A phenylalanine sitting on a loop among acidic residues is the most distinctive feature of this site on glutathione peroxidase from Oxalobacteraceae. The starting binder, an 84-residue miniprotein, laid its first helix across the site, with its second helix reaching one edge. All structures and binding effects described here came from computation rather than measurement.

Target: MNDTQNRPPFPDRLSVDPRSPYYNAAIFEHDVGIKLNDKERFEVEEYCISEGWIKVPAGKALDRKGNPLMTKVKGTVEPFYR

Starting binder: NEEEERRMLEELLDKTYDMIIETWRILRILYYYRDKIAEEMAAEGGGDEELSAIYMIIERLIRFLKAIMRRLRRLAREIERRLQ

Structure prediction before any mutation:
Amino acid sequence: MNDTQNRPPFPDRLSVDPRSPYYNAAIFEHDVGIKLNDKERFEVEEYCISEGWIKVPAGKALDRKGNPLMTKVKGTVEPFYR
Amino acid sequence: NEEEERRMLEELLDKTYDMIIETWRILRILYYYRDKIAEEMAAEGGGDEELSAIYMIIERLIRFLKAIMRRLRRLAREIERRLQ
């Protein structure tokens, strides 16, 4: 399928935030999942494989722009395409 | 004037980025529950018509939001090009 053949390789670090230097629109054309320690996490907004963390909301708290405050969770990170 | 136009486009771009992030957050919720429902359907042997209907609605919503995401990314790229 064309979608499968056009799947870019996952970078070491990736963010869903288009303002981030780690944003990659081509990857997000596909269904992306993130595992931490072999368990899928659905709240991930950024990851780094080499540093071994994901960024997830720290509860319901928001910053001044209304974005969730974020926290890093350490572990073995594995991005995948569904 | 040009300065007013530029300020308006910069504001729109900022809002477009916000919409991209928020749309992704919605998609994550739908992916989670799609997987949960698929697990439940597999456990029941696939005969629950109401559960299957909910699954199909979630799948349709996912497809729709992905199309919206493509449009939002297009909009962002067009604004970025104009602001160069």
């Amino acid at each position: 399928m064309n979608d499968t053949q056009n799947r870019p390789p996952f970078p070491d670090r990736l963010s869903v935030d288009p303002r981030s230097p780690y944003y990659n629109a081509a990857i997000f054309e596909h269904d992306v999942g993130i595992k931490l320690n072999d368990k899928e996490r659905f709240e991930v907004e950024e990851y780094c494989i080499s540093e071994g963390w994901i960024k997830v909301p720290a509860g319901k708290a928001l910053d001044r722009k209304g974005n969730p405050l974020m926290t890093k969770v350490k572990g073995t990170v594995e991005p995948f395409y569904r | 004037n040009e300065e007013e136009e530029r300020r308006m486009l910069e504001e729109l771009l900022d809002k477009t980025y916000d919409m991209i992030i928020e749309t992704w957050r919605i998609l994550r919720i739908l992916y989670y529950y799609r997987d949960k429902i698929a697990e439940e359907m597999a456990a029941e042997g696939g005969g629950d018509e109401e559960l299957s209907a909910i699954y199909m609605i979630i799948e349709r919503l996912i497809r729709f939001l992905k199309a919206i995401m493509r449009r939002l990314r297009r909009l962002a790229r067009e604004i970025e090009r104009r602001l160069q």

Mutations always refer to the binder. Each step was made on, and compared with, the incumbent, the best design up to that point.

## Step 1: positions 25 and 28

R25E/R28V was probably a neutral change for predicted binding, and the incumbent stayed. Binder R25 had packed on target P68 and formed a salt bridge with target E45; E25 put like charges together and rested on target E43. V28 kept the arginine's packing on target F42. A new salt bridge from binder R34 to target D31 may have offset the loss.

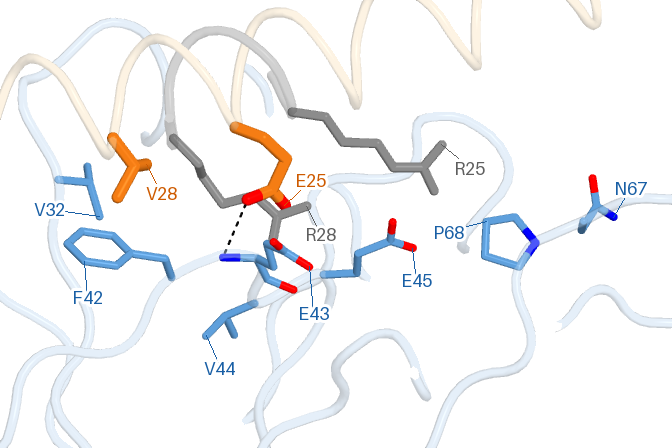
R25E/R28V near target F42, E43, E45 and P68, with old side chains in gray, new ones in orange and target residues in blue. The close-ups each come from a single predicted structure, whose polar contacts are dashed; the description keeps to bonds found in a majority of the models.

## Step 2: positions 21 and 28

I21R/R28K left the binder with far weaker predicted binding and was dropped. No reliable bound structure emerged. Binder I21 had lain against target D17 and P18, where a long, charged side chain may fit poorly, but K28 could also have contributed.

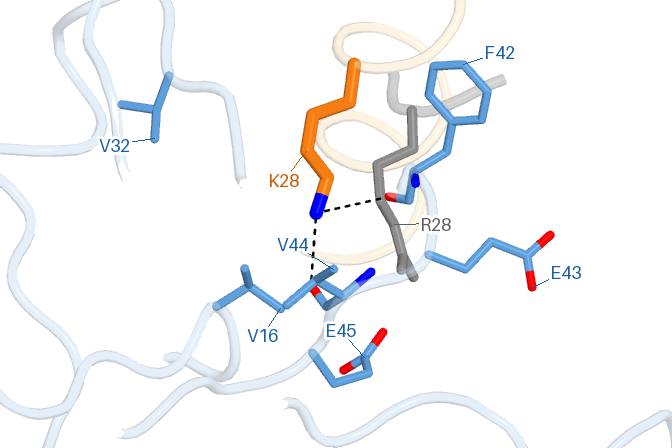
R28K near target F42, E43, V44 and E45.

## Step 3: positions 14 and 25

The binder was changed by D14S/R25L. Predicted binding declined, so the incumbent held. Binder S14 only grazed target R19, giving up the aspartate's salt bridge and backbone hydrogen bond. L25 packed on target E43 but could not pair with target E45. Either lost charge pair could have mattered.

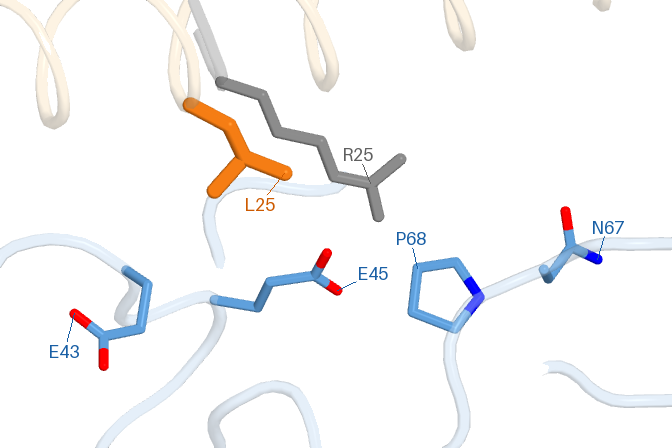
R25L near target E43, E45, N67 and P68.

## Step 4: positions 17, 25, 32 and 34

Y17P/R25A/Y32P/R34Q gave a far worse predicted binder and was discarded. The complex could not be modelled with confidence. Binder Y17 had covered target P18 and R19, and binder Y32 had packed on target F42. Proline lacks the backbone NH that a helix needs, so these substitutions plausibly disrupted the main binding helix.

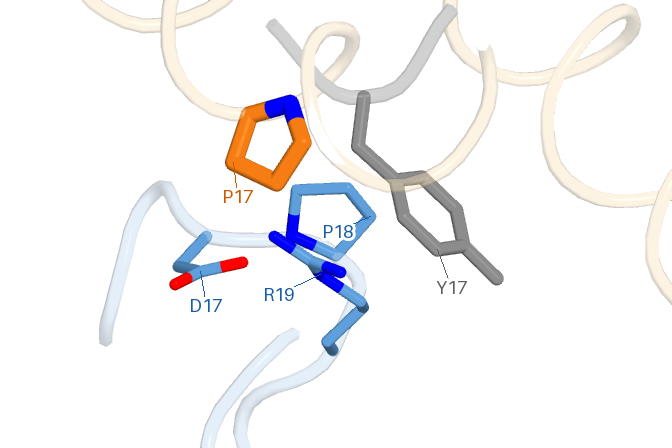
Y17P near target D17, P18 and R19.

## Step 5: positions 21 and 31

With I21L/Y31I, the binder was predicted to hold the target more tightly and became the incumbent. Binder L21 shifted its packing from target P18 to V16, a suitably nonpolar partner, while still touching target D17. Binder I31 lost the tyrosine's hydrogen bond to target D31 and merely brushed target F42 and R82. These contacts did not clearly explain the gain.

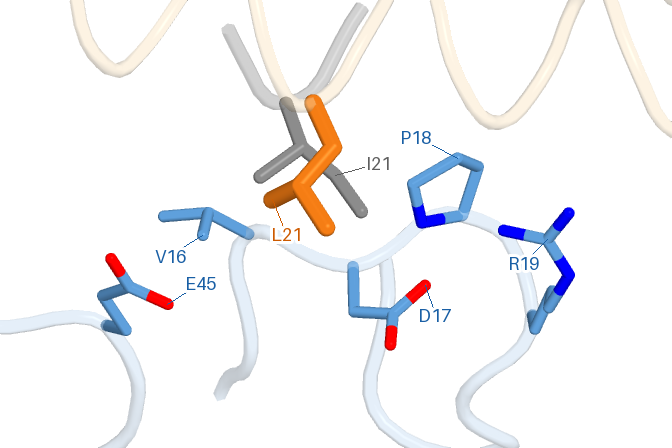
I21L near target V16, D17 and P18.

## Step 6: positions 15, 24, 79 and 80

The next change was K15E/W24M/I79L/E80R. Predicted binding improved, and all four were carried forward. Only position 24 made steady contact: the incumbent's tryptophan had packed on target V16, whereas methionine also reached target F28. A flexible side chain may suit this hydrophobic patch, though the other mutations could have acted through helix stability.

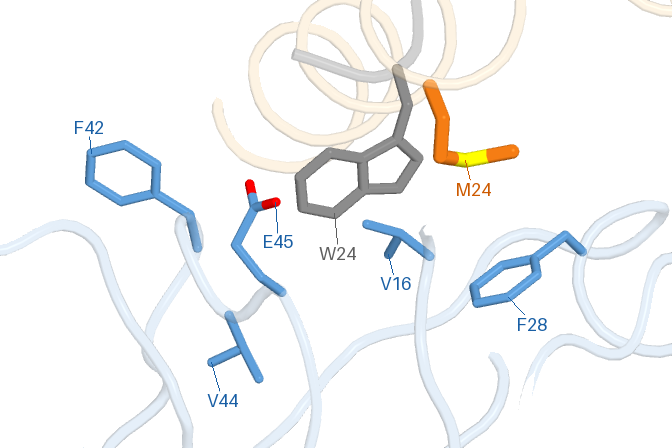
W24M near target V16 and F28.

## Step 7: positions 25, 28 and 32

R25N/R28W/Y32R was a far worse binder by prediction and was set aside. Binder W28 added packing on target I34, F42 and E43, and binder R32 formed a salt bridge with target E43. However, N25 lost the arginine's hold on target E45 and P68, and binder R34 lost its salt bridge to target D31. The new contacts apparently did not compensate.

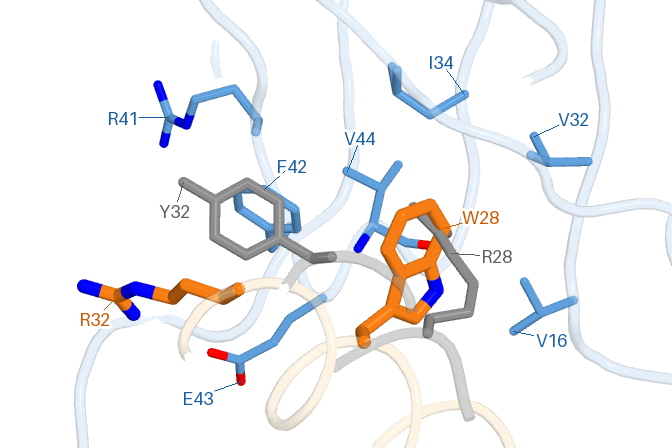
R28W/Y32R near target I34, F42, E43 and V44.

## Step 8: positions 21 and 28

L21I/R28M left the binder gripping less tightly in the prediction, and the incumbent remained. Binder I21 packed on target V16 and D17 just as leucine had. M28 gave up the arginine's hydrogen bond to the backbone of target V44 and made only glancing contact, making it the likelier contributor.

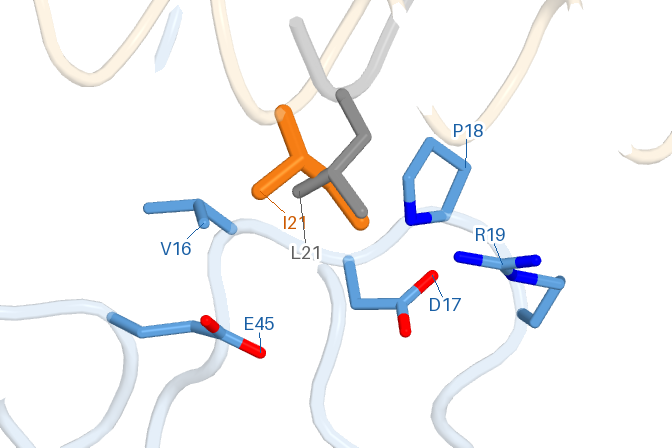
L21I near target V16 and D17.

## Step 9: positions 22, 31, 32 and 66

The binder received E22A/I31L/Y32N/K66L. A large predicted loss followed, and none was kept. Target D31 lost its salt bridges to binder K66 and R34, as well as its packing against binder position 31. Binder N32 still touched target F42 but no longer E40, and A22 made no steady contact. Leaving that aspartate without a polar partner may have been costly.

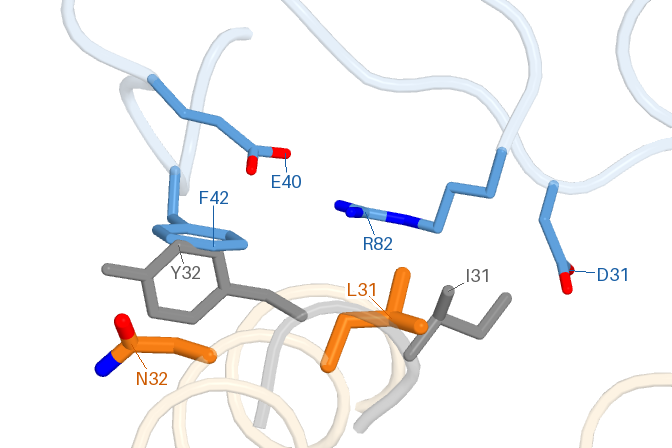
I31L/Y32N near target D31, E40, F42 and R82.

## Step 10: positions 14, 22 and 73

D14E/E22F/R73N gave a better predicted binder and the new incumbent. Binder E14 preserved the aspartate's bonds to target R19, while F22 had no steady partner. N73 surrendered a salt bridge to target E29 but kept the hydrogen bond to target Y23 and now packed on it, as did binder I20. A closer fit around that tyrosine may have helped.

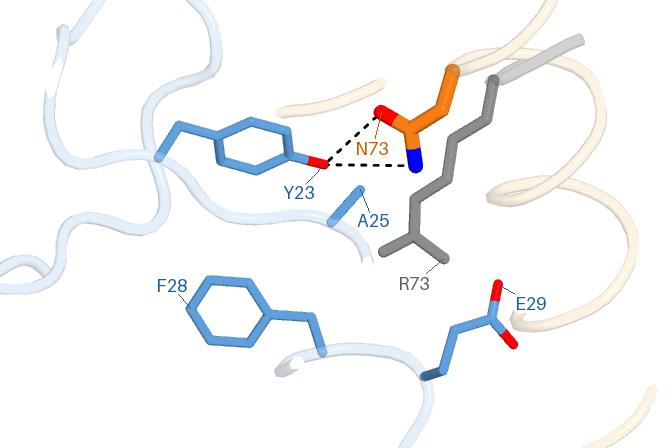
R73N near target Y23, A25 and E29.

## Step 11: positions 25 and 70

R25F/R70E was predicted to loosen binding greatly and was rejected. Binder R25 had engaged target E45, N67 and P68, and binder R70 had formed a salt bridge with target E29. Neither replacement made steady contact, and packing on target Y23 disappeared too. Removing positive charge from opposite this acidic surface was a plausible cause.

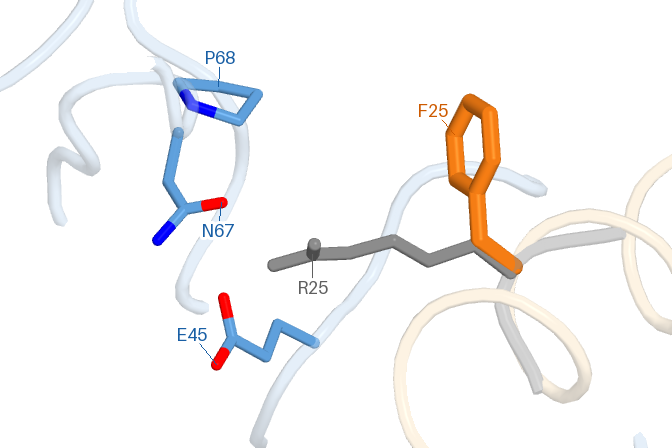
R25F near target E45, N67 and P68.

## Step 12: positions 20 and 66

The binder was altered by I20K/K66V. Predicted binding fell sharply, and the incumbent stood. There was no dependable docked structure to inspect. Lysine put a charge where binder I20 had packed on target P18 and Y23, and valine could not reproduce binder K66's bonds to target D31 and the backbone of target E29.

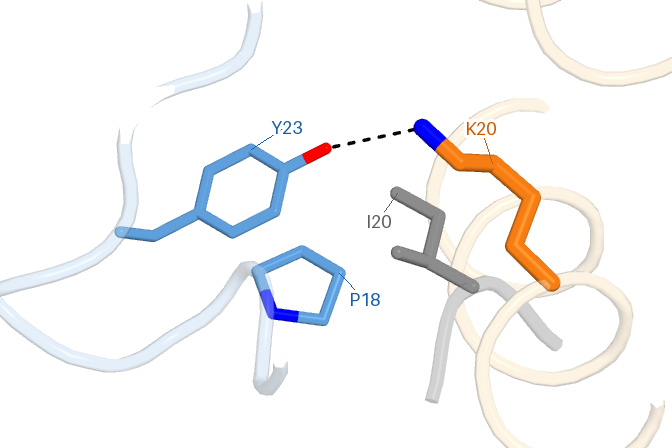
I20K near target P18 and Y23.

## Step 13: positions 33, 66 and 70

Y33W/K66V/R70F made a much poorer predicted binder and went no further. Binder V66 and F70 both packed on target E29, but the salt bridges to target D31 and E29 were gone. W33 lost the tyrosine's faint touch on target F42. Nonpolar groups crowding a carboxylate were probably a poor substitute for charge pairing.

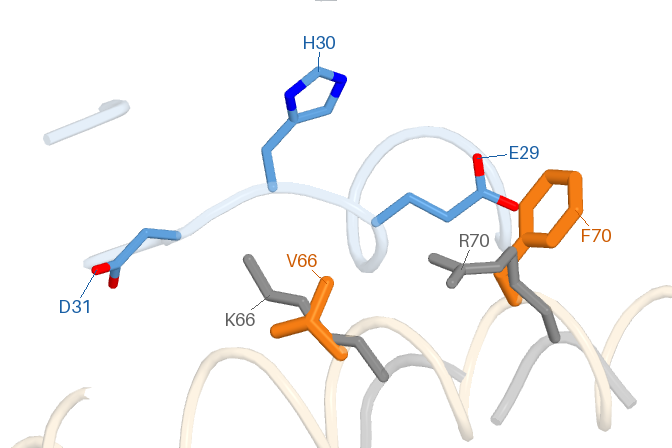
K66V/R70F near target E29, H30 and D31.

## Step 14: positions 28 and 32

After R28L/Y32V, the binder was expected to bind more tightly and took over as incumbent. Binder L28 lost a hydrogen bond to the backbone of target V32 and only skimmed target V16 and V44. Binder V32 kept the packing on target F42 but not E40. Contacts were lost rather than gained, so they did not account for the improvement.

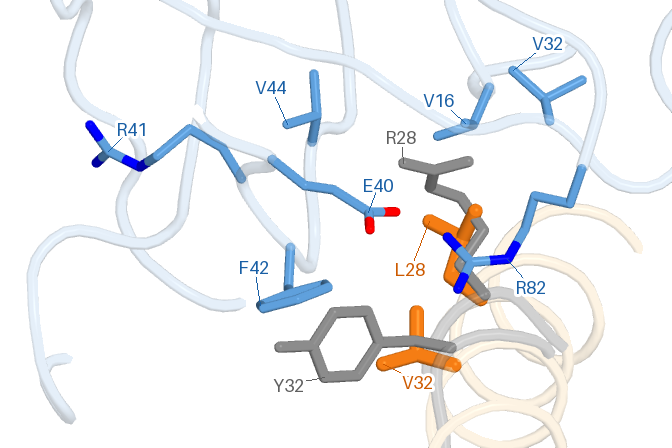
R28L/Y32V near target V16, V32, F42 and V44.

## Step 15: positions 25 and 32

The change here was R25K/V32I. Predicted binding weakened, and it was not retained. Binder I32 packed on target F42 as valine had. K25 kept the salt bridge to target E45 but lost the packing and the hydrogen bond to target N67, suggesting that arginine's broad guanidinium group offered more than charge.

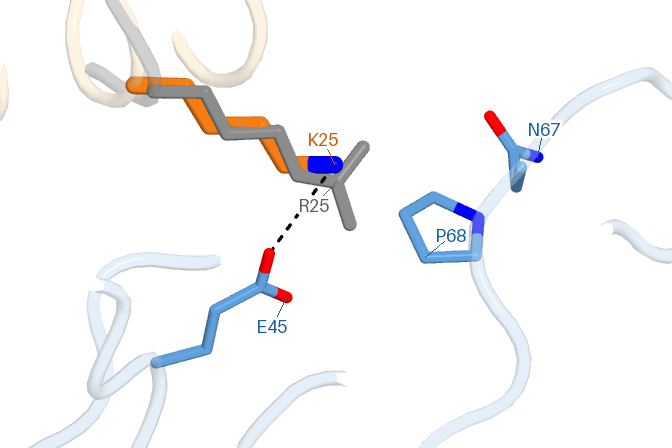
R25K near target E45, N67 and P68.

## Step 16: positions 29 and 32

I29R/V32E was about neutral for predicted binding, leaving the incumbent in place. Binder R29 formed a salt bridge with target E43, where isoleucine had made no steady contact. Binder E32 still packed on target F42 and added a hydrogen bond to the backbone of target E43. The cost of stripping water from these charges may have cancelled the benefit.

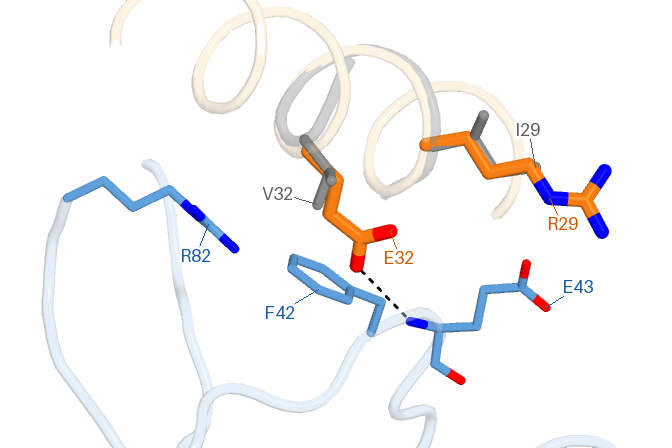
I29R/V32E near target F42 and E43.

## Step 17: positions 31 and 66

I31Q/K66L left the binder with tighter predicted binding, and both were adopted. Where isoleucine had only packed on target D31, binder Q31 hydrogen-bonded to it and to the backbone of target V32, and packed on target F42. L66 traded the lysine's salt bridge for packing on target H30 and D31. K66L had also appeared in step 9, so it may work only when the aspartate has another polar partner.

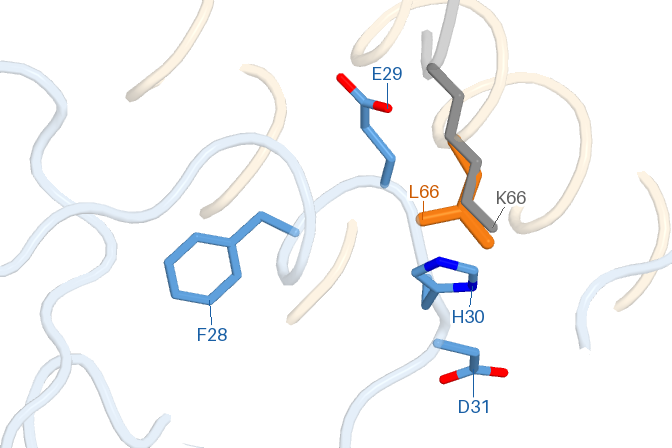
K66L near target E29, H30 and D31.

## Step 18: positions 18 and 28

The binder was changed by D18E/L28I. Predicted binding suffered, and the incumbent was kept. Binder E18 still paired with target R19, and I28 still packed on target E43. Yet binder E14 lost its backbone hydrogen bond to target R19, and binder R25 lost target N67 and P68. These conservative swaps may have nudged the helix out of place.

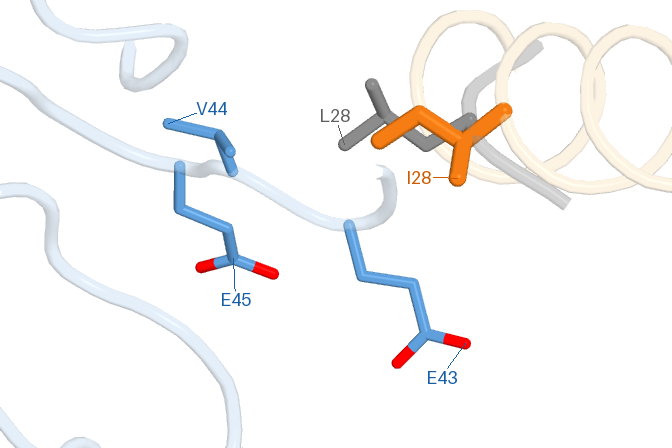
L28I near target E43, V44 and E45.

## Step 19: positions 21 and 69

L21I/M69A made little predicted difference and did not displace the incumbent. Binder I21 extended the packing from target V16 to D17 and P18, while A69 gave up methionine's light contacts with target Y23, F28 and E29. Either branched side chain seemed acceptable at position 21.

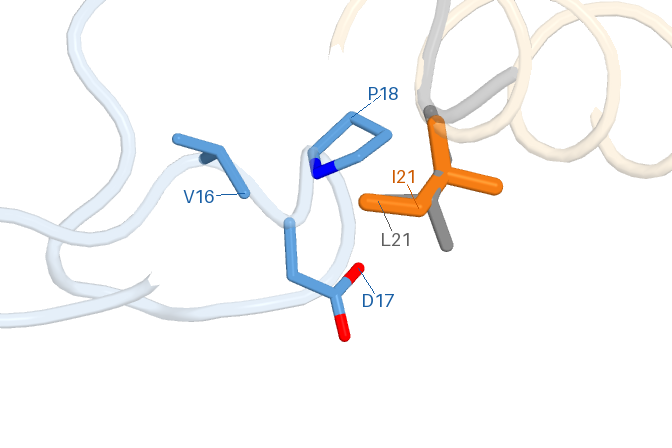
L21I near target V16, D17 and P18.

## What the target wants

The best design was the incumbent from step 17, predicted to bind far better than the start, with a confidently modelled interface.

Final binder: NEEEERRMLEELLEETYDMILFTMRILLILQVYRDKIAEEMAAEGGGDEELSAIYMIIERLIRFLLAIMRRLNRLARELRRRLQ

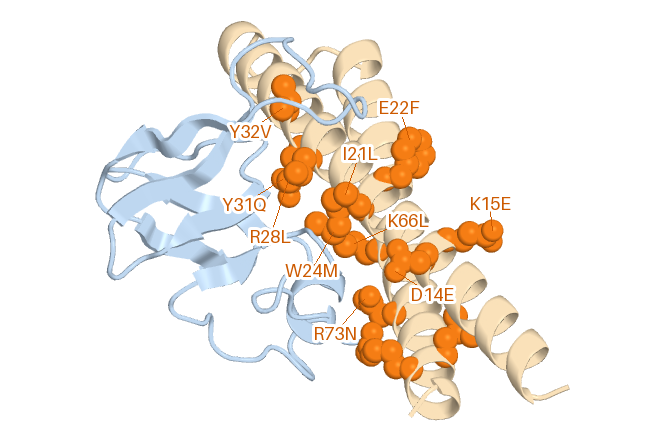
The whole final complex, with the target in pale blue, the binder in pale orange and side chains that differ from the start as orange spheres.

Because mutations came in groups, each preference is an inference. The predictions favored a hydrophobic center, with binder Y17, I20, L21 and M24 covering target V16, P18, Y23 and F28. Around it, they favored acidic binder residues at 14 and 18 for target R19, and arginine at 25 for target E45, N67 and P68, although one pair containing R25E was neutral.

Along target F42 and E43, the predictions favored binder L28 with V32; position 28 was selective even among aliphatic side chains, while position 32 tolerated glutamate alongside R29. Target D31 was best served by polar partners, binder Q31 and R34, with L66 packed beside it. Binder R70 and N73 completed the edge at target E29 and Y23.

The predictions argued against prolines in the first helix, positive charges at binder positions 20 and 21, valine at 66, replacing R70, and leaving target D31 without a polar partner.